Substitutions in a minibinder against a Kazachstania BAG domain-containing protein

The target is a BAG domain-containing protein from Kazachstania, possibly a single domain of it.

Target sequence: MDTEKITKYIEDNVSGDAMGAISLFIAVATMFLWNYVSRKNEANFGKKKAPTMDPKPIALNPTEQLENIFLRYENEFKDRIAKIMELYSPDDDKDVYERNYCNEMLLKLLIELDGVDLLALEGEERKQLRQRRKDIIKVIQNELVKLDSLK

Starting minibinder sequence: DELDIIIEIIEAFLEAPDLPPDVAEPFLIPLSRIIEKIAEKHFKKGPAGRRKLRRLLRLHYRLIEAFPAQQGQPNPELEERLRGLRRIYRRAL

Co-folded model of the target and the binder:
């Protein structure tokens, strides 16, 4: 199925009503998944694989996860963004690429921060790490605001 | 709730074994447009609405990560939609 056809079909049939847009997306996605399942069954002659459970990777503790994310920001992006803010020209394709790249990487850091699981912690430790995460998020959000201000 | 339904569909895409790019990739732009249309309604629901928006946007980003061709080759419309979704995600934090 052609990506342009799916996008245009949804755009042409989306009303200003959010419920209509959601219903159309569900119908199209269900139809596409059904078509995918049908193609796969024809190709596989009914062969089934048991779900594969990957072993869980060794996880860092939540403090290490937060601090590693912040260190990645400090080591890889902080000075890089400062240089962009000083030298940025919207007519220079390298500057535009660099700004967009940093935007994307900072978003990935925000997603990782939001994904750090603090539910297993209790009491004062959980409060401290929630505050640390909030502080790091604010730092990264401020950097994104700076980059968004560039033309 | 409409977000719950969309979330279940995306999770089904992500859990499908050997999901080819041509199955999930066509939904990235329409999904972003749907998220943009419903975001304000869910912000009005307060913290619960924000939490659901964050979950949906994390799942949307996992779909993007599953299809590296989208990450490596710019699609101007997709890039514009993702900038809009980034602003929504930051507001939801």
């Amino acid at each position: 199925m052609d990506t342009e056809k799916i996008t245009k079909y949804i755009e042409d049939n989306v009303s200003g009503d959010a419920m209509g847009a959601i219903s159309l997306f569900i119908a199209v996605a269900t139809m596409f998944l059904w078509n995918y399942v049908s193609r796969k069954n024809e190709a596989n002659f009914g062969k089934k694989k048991a779900p594969t459970m990957d072993p869980k990777p060794i996880a860092l503790n939540p403090t290490e996860q937060l601090e590693n994310i912040f260190l990645r920001y400090e080591n890889e992006f902080k000075d890089r963004i400062a240089k962009i803010m000083e030298l940025y020209s919207p007519d220079d394709d390298k500057d535009v690429y660099e700004r967009n790249y940093c935007n994307e990487m900072l978003l990935k850091l925000l997603i990782e921060l939001d994904g750090v699981d603090l539910l297993a912690l209790e009491g004062e430790e959980r409060k401290q790490l929630r505050q640390r995460r909030k502080d790091i998020i604010k730092v990264i959000q401020n950097e994104l605001v700076k980059l968004d201000s560039l033309k | 709730d409409e977000l719950d339904i969309i979330i279940e569909i995306i999770e089904a895409f992500l859990e499908a074994p050997d999901l080819p790019p041509d199955v999930a990739e066509p939904f990235l732009i329409p999904l972003s447009r749907i998220i943009e249309k419903i975001a304000e309604k869910h912000f009005k629901k307060g913290p619960a609405g924000r939490r659901k928006l964050r979950r949906l946007l994390r799942l949307h980003y996992r779909l993007i990560e599953a299809f590296p061709a989208q990450q490596g080759q710019p699609n101007p419309e997709l890039e514009e939609r993702l900038r809009g979704l980034r602003r929504i995600y930051r507001r939801a934090l």

All structures and binding effects described here were predicted by computation, and none was measured in the laboratory.

1. F27L+R33A+Y89V was predicted to weaken binding greatly relative to the starting design. In the binder's second helix, Phe27 had lain against target Phe25, Val28, Ala29 and Phe32, and Arg33 had formed a salt bridge with target Glu11. Binder Tyr89, in the fourth helix, had contacted target Leu110, Ile111 and Asp114. The variant could not be placed reliably, and the cost could not be divided among the smaller side chains. The starting design was retained.

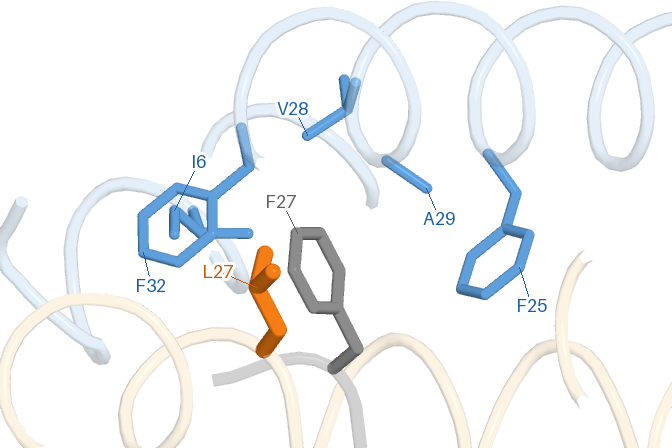
F27L is overlaid on the earlier design's pose near target Phe25, Val28, Ala29 and Phe32, with the old side chain gray, the new one orange and target residues blue. These views use one predicted model apiece and draw its polar contacts as dashes; the text counts only contacts that most of the models share.

2. Y89F gave a much better predicted binder. Removing the hydroxyl cost a hydrogen bond to target Asp114, but the ring stayed against target Leu110, Ile111 and Asp114. Binder Asp18 and Arg58 gained contacts with target Lys40 and Gly115, respectively, while binder Arg86 left target Asn103. A hydroxyl must shed water to enter an interface, and this one may not have repaid that cost beside two nonpolar side chains. This became the best design so far, and Phe89 was carried forward.

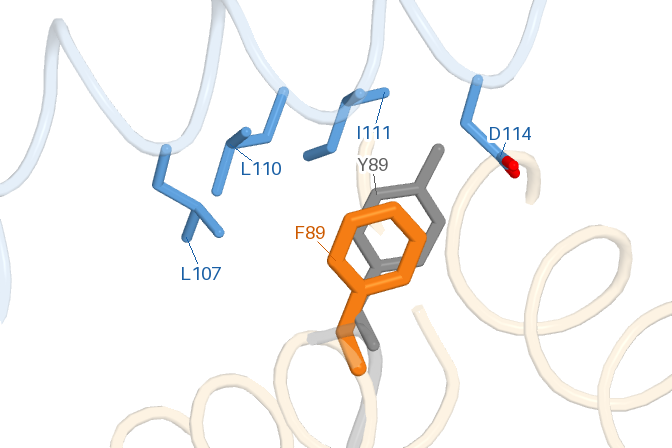
Y89F is shown with target Leu107, Leu110, Ile111 and Asp114.

3. I6A was predicted to weaken binding sharply. Ile6, in the binder's first helix, had rested on target Ile22, whereas alanine found no lasting partner. The pose shifted: binder Glu2, Asp18 and Pro20 lost contacts, while binder Arg50 and Arg54 gained some around target Asp114. The penalty may have come from this rearrangement as well as from the lost nonpolar contact. The substitution was set aside.

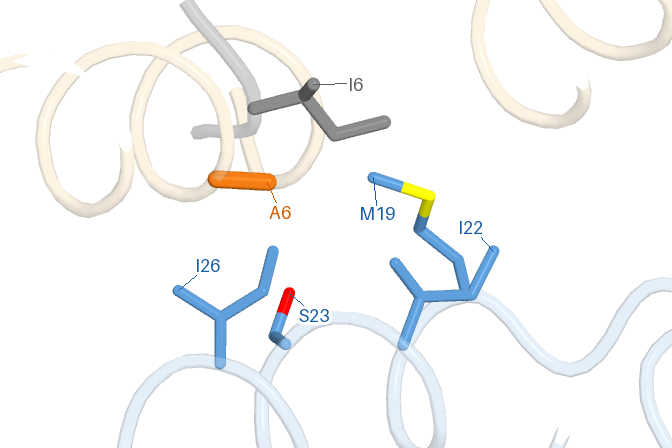
I6A is shown with target Met19, Ile22, Ser23 and Ile26.

4. R90Y made a far poorer predicted binder than the best design so far. Arg90, in the binder's fourth helix, had hydrogen-bonded to target Gln141, lain against Leu144 and formed a salt bridge with Asp148. No dependable binding arrangement emerged with tyrosine. A rigid, neutral ring probably could not replace a flexible chain with a charged tip, and Arg90 stayed.

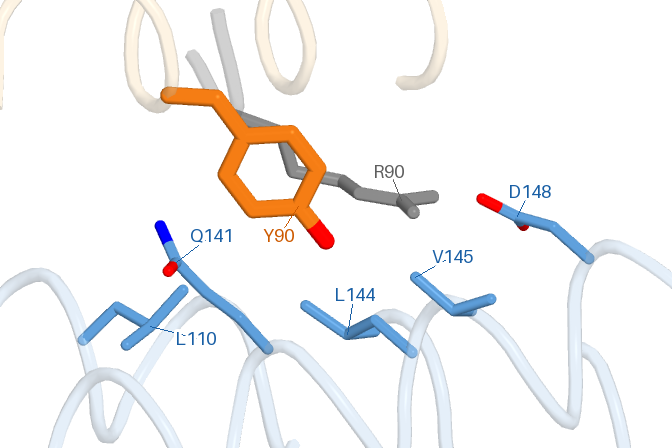
R90Y is shown with target Leu110, Gln141, Leu144, Val145 and Asp148.

5. Q70K left predicted binding essentially unchanged. Neither glutamine nor lysine at this binder loop position made persistent contact with the target, so the added charge apparently had nothing to act on. The substitution was not adopted.

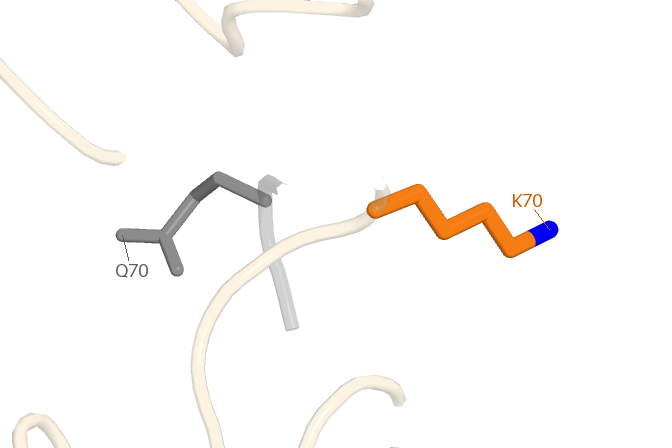
Q70K is shown with no target residue close enough to be drawn.

6. With R58A+R62H+E65Q, predicted binding became much weaker. All three positions lay in the binder's third helix. Arg58 had contacted target Ile111 and Gly115 and paired with Asp114, while alanine only grazed Ile111. His62 also brushed target Ile111, where Arg62 had lacked a regular partner. Gln65 exchanged the glutamate's salt bridge with target Lys108 for a hydrogen bond to Glu104. Losing two charge pairs was a plausible cause, although no substitution was isolated. None was kept.

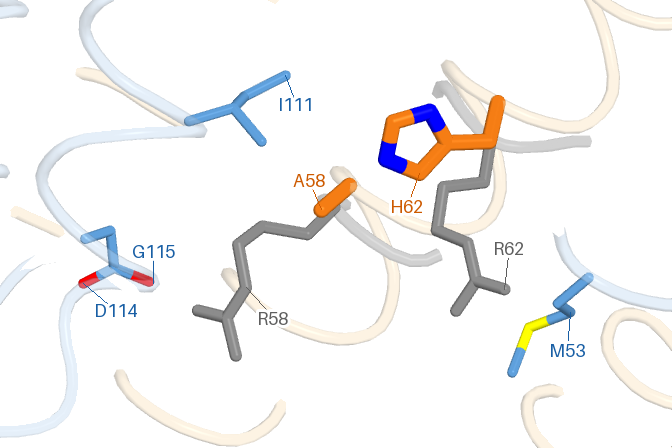
R58A and R62H are shown with target Met53, Ile111, Asp114 and Gly115.

7. E25V+P30G+I38E, all in the binder's second helix, was predicted to weaken binding. Position 25 had no stable target contact with either residue. Pro30 had rested against target Ile10, but glycine merely skimmed Ser23. Ile38 had lightly touched target Ala18, whereas glutamate hydrogen-bonded to Tyr9. The pose moved, drawing the binder's first helix away from target Ile22 and Ile26 and toward Ile6 and Tyr9. The new contacts apparently did not make up for the old ones, and the design was dropped.

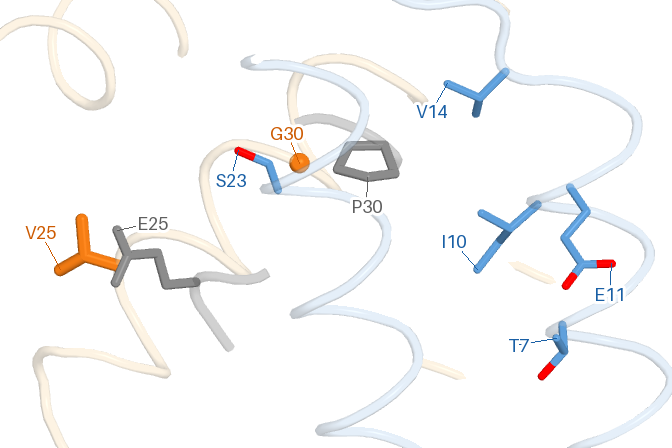
P30G and E25V are shown with target Thr7, Ile10, Glu11, Val14 and Ser23.

8. P30N+R62L+R90I was a much poorer predicted binder. Binder Pro30 had supplied a nonpolar contact to target Ile10, Arg62 had lacked a consistent partner, and Arg90 had engaged target Gln141, Leu144 and Asp148. The variant's placement was too uncertain to assign new contacts. Isoleucine could not form the salt bridge at position 90, but the other substitutions may also have mattered. The best design so far stood.

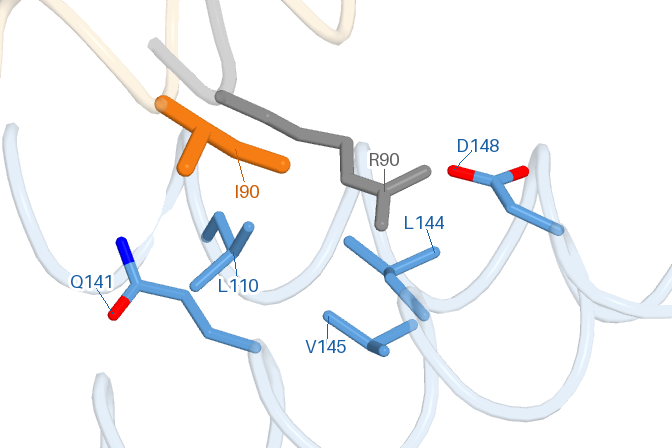
R90I is shown with target Leu110, Gln141, Leu144, Val145 and Asp148.

9. E25S+R86H+R90L weakened predicted binding. Binder position 25 remained without a regular partner. In the binder's fourth helix, His86 kept the arginine's contact with target Leu107 but lost its salt bridge to Glu104. Leu90 also lay against target Leu107, abandoning Gln141, Leu144 and Asp148. The binder adopted a different pose, perhaps because this helix no longer held either acidic residue. These substitutions were discarded.

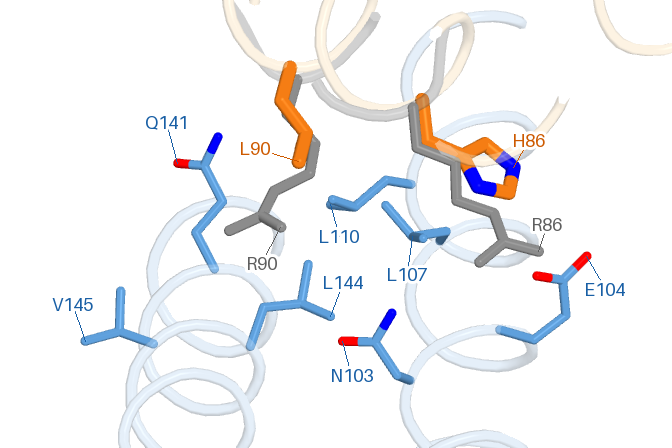
R90L and R86H are shown with target Asn103, Glu104, Leu107, Leu110, Gln141, Leu144 and Val145.

10. R58K was predicted to weaken binding. Lysine preserved the salt bridge to target Asp114 and the contact with Ile111, but fitted less closely against Asp114 and no longer reached Gly115. Binder Phe89 gained target Leu107 and lost Asp114, and binder Arg33 and Leu93 also lost contacts. Since the charge was conserved, arginine's longer reach and broad, flat tip probably mattered here. Arg58 was retained.

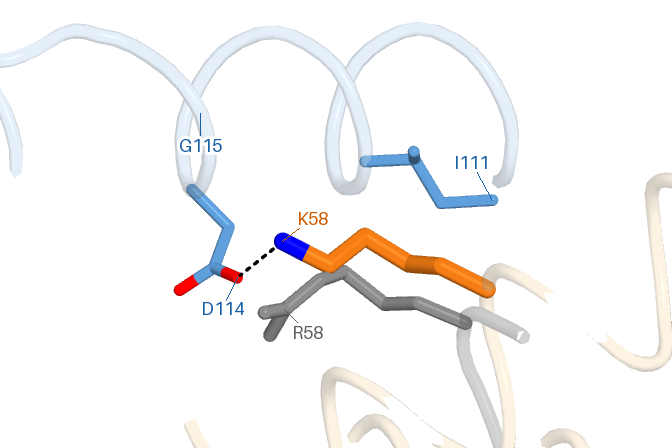
R58K is shown with target Ile111, Asp114 and Gly115.

11. A large loss in predicted binding followed E15A+P26A+F27L. Binder position 15 had no lasting contact before or after. Pro26 had lain on target Thr3 and made a backbone hydrogen bond to Thr7, whereas alanine touched both only lightly. Of the target residues around binder Phe27 (Ile10, Phe25, Val28, Ala29 and Phe32), leucine kept only Phe32. The smaller side chains probably left this surface poorly filled, though their separate effects were unknown. The design was not kept.

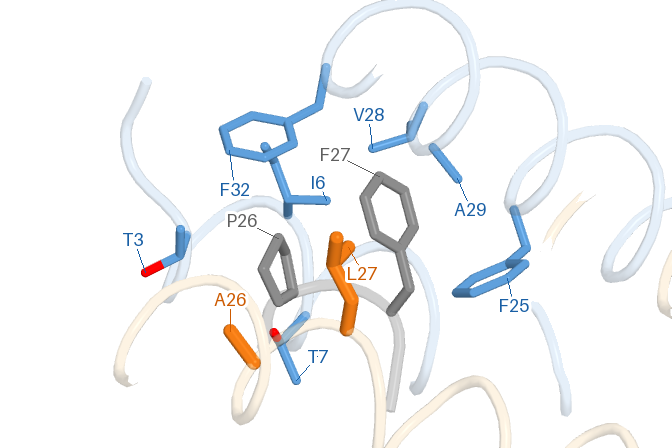
F27L and P26A are shown with target Thr3, Ile6, Thr7, Phe25, Val28, Ala29 and Phe32.

12. E15Q+P17L+I29Y produced a far poorer predicted binder. Binder Glu15 in the first helix and Pro17 in the following loop had made no sustained target contacts, and Ile29 in the second helix had only grazed target Glu11. These sparse contacts did not explain the result, and the variant had no trustworthy pose to inspect. Replacing the proline might have loosened the loop. All three original residues stayed.

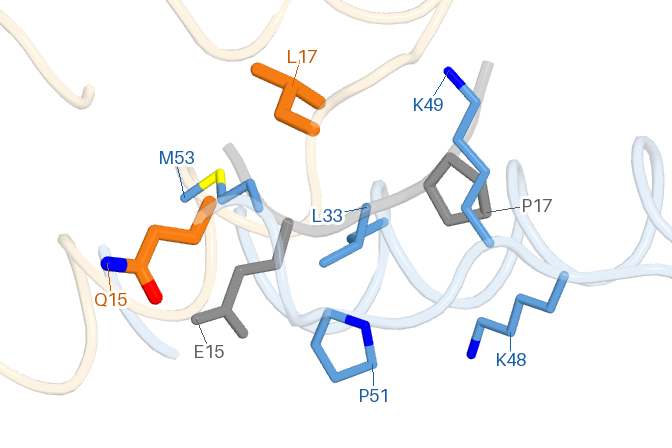
P17L and E15Q are overlaid on the earlier design's pose with target Leu33, Lys48, Lys49, Pro51 and Met53.

13. R62F was predicted to weaken binding greatly. Neither side chain at this position in the binder's third helix held a steady contact with the target, and the only loss elsewhere was between binder Leu93 and target Asp114. The contacts did not account for so large an effect. Arg62 was kept.

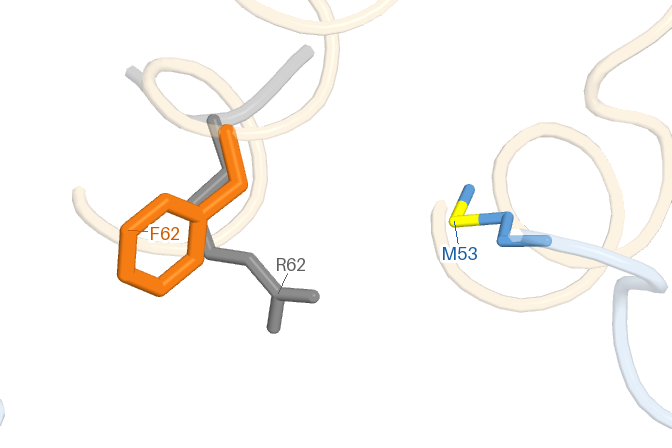
R62F is shown with target Met53.

14. R86K made no appreciable difference to predicted binding. Lysine stayed against target Leu107 but lost the arginine's contact and salt bridge with Glu104, while binder Pro30 gained a contact with target Glu11. That salt bridge therefore seemed dispensable, and the exchange that had been costly at binder position 58 was tolerated here. The best design so far remained in place.

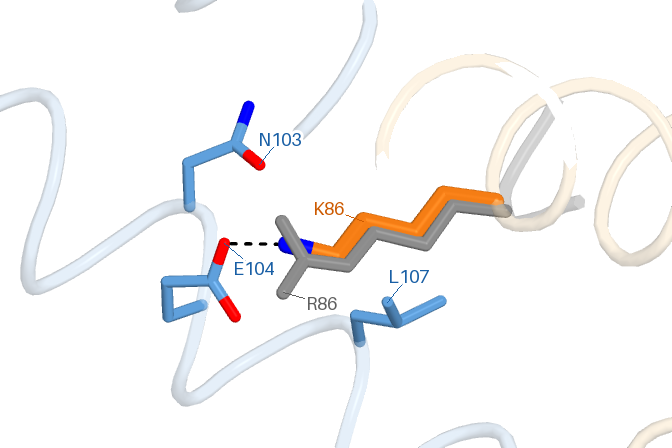
R86K is shown with target Asn103, Glu104 and Leu107.

15. I9M+F13M+R90V was a poorer predicted binder. In the binder's first helix, Ile9 had lain against target Phe25 and Ile26, and Phe13 against Leu33; neither methionine maintained a contact. Val90 touched target Gln141 but gave up the hydrogen bonds, the Leu144 contact and the Asp148 salt bridge. Binder Arg86 also lost its pairing with target Glu104. Losses in either helix could have been responsible, and the design was set aside.

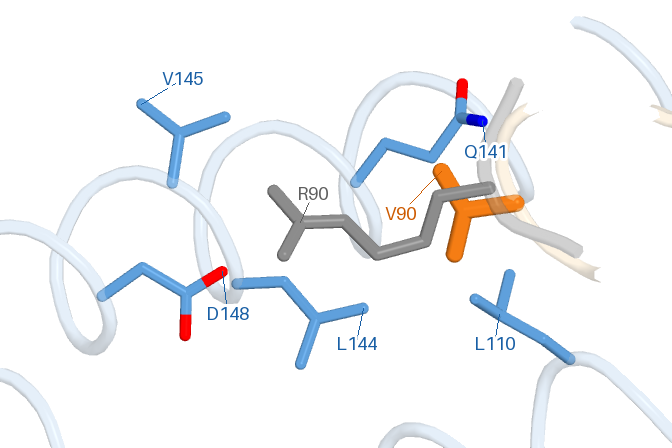
R90V is shown with target Leu110, Gln141, Leu144, Val145 and Asp148.

16. Predicted binding fell steeply with F27M+K37L+E65D. Binder Phe27 had filled the nonpolar patch around target Phe25 and Phe32. Lys37, in the same helix, had hydrogen-bonded to the target backbone at Val14, Ser15 and Gly16, and binder Glu65 had paired with target Lys108. The modelled complex was too uncertain to interpret. Methionine lacks a ring, leucine cannot donate those bonds and aspartate has a shorter reach, so any of them might have contributed. None was carried forward.

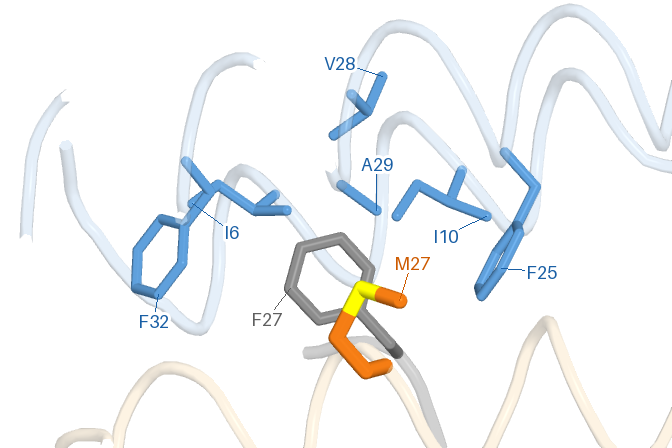
F27M is overlaid on the earlier design's pose with target Ile6, Ile10, Phe25, Val28, Ala29 and Phe32.

17. I6A+A12I+E25R was predicted to strengthen binding. The pose shifted, and binder Ala6 settled against target Phe25 while binder Ile5 took up the contact with target Ile22 that Ile6 had made. Ile12 lost the alanine's faint contact with target Leu33, and position 25 still had no steady partner. Binder Arg83 gained target Glu104, while Lys37 lost two backbone hydrogen bonds. Because I6A alone had been strongly unfavorable, one or both accompanying substitutions presumably helped the binder settle differently, though the contacts did not show how. All three were adopted.

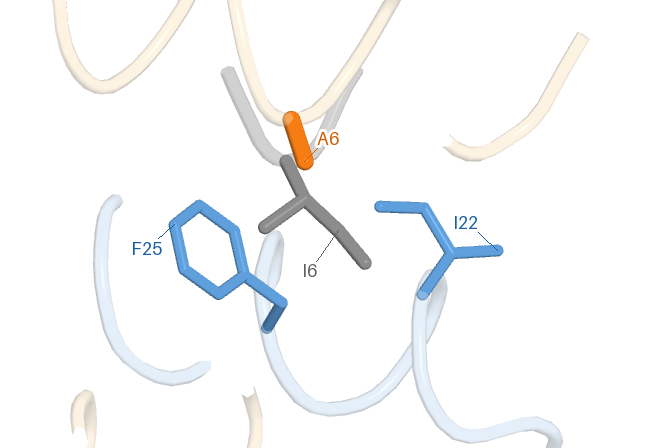
I6A is shown with target Ile22 and Phe25.

The best design overall was this last one, I6A+A12I+E25R+Y89F. It was a far better predicted binder than the starting design, and its interface was modelled with confidence.

Final sequence: DELDIAIEIIEIFLEAPDLPPDVARPFLIPLSRIIEKIAEKHFKKGPAGRRKLRRLLRLHYRLIEAFPAQQGQPNPELEERLRGLRRIFRRAL

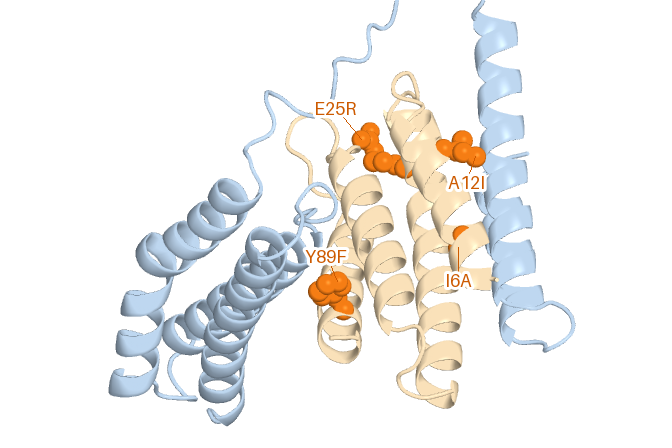
The final complex is shown with the target pale blue, the binder pale orange and side chains that differ from the start as orange spheres.

The predictions favored a binder that covered two regions of this target. The first, a largely nonpolar surface including target Ile10, Ile22, Phe25, Ile26 and Phe32, was met by hydrophobic binder residues such as Ile5, Ile9, Phe13, Phe27, Pro30 and Ile34. Every design that replaced Phe27 or Pro30 fared worse, although always with other substitutions present. Alanine at binder position 6 was favored only together with A12I+E25R.

The second region combined nonpolar and charged groups. Here the predictions favored phenylalanine over tyrosine at binder position 89, against target Leu110 and Ile111, and arginine at positions 58 and 90, paired with target Asp114 and Asp148. Binder Glu65 and Arg33 also kept salt bridges to target Lys108 and Glu11, though neither was tested alone. Lysine was tolerated at binder positions 70 and 86. The predictions argued against shortening Arg58, replacing Arg90 with an uncharged residue or placing phenylalanine at position 62, where an apparent lack of contact did not make substitution harmless.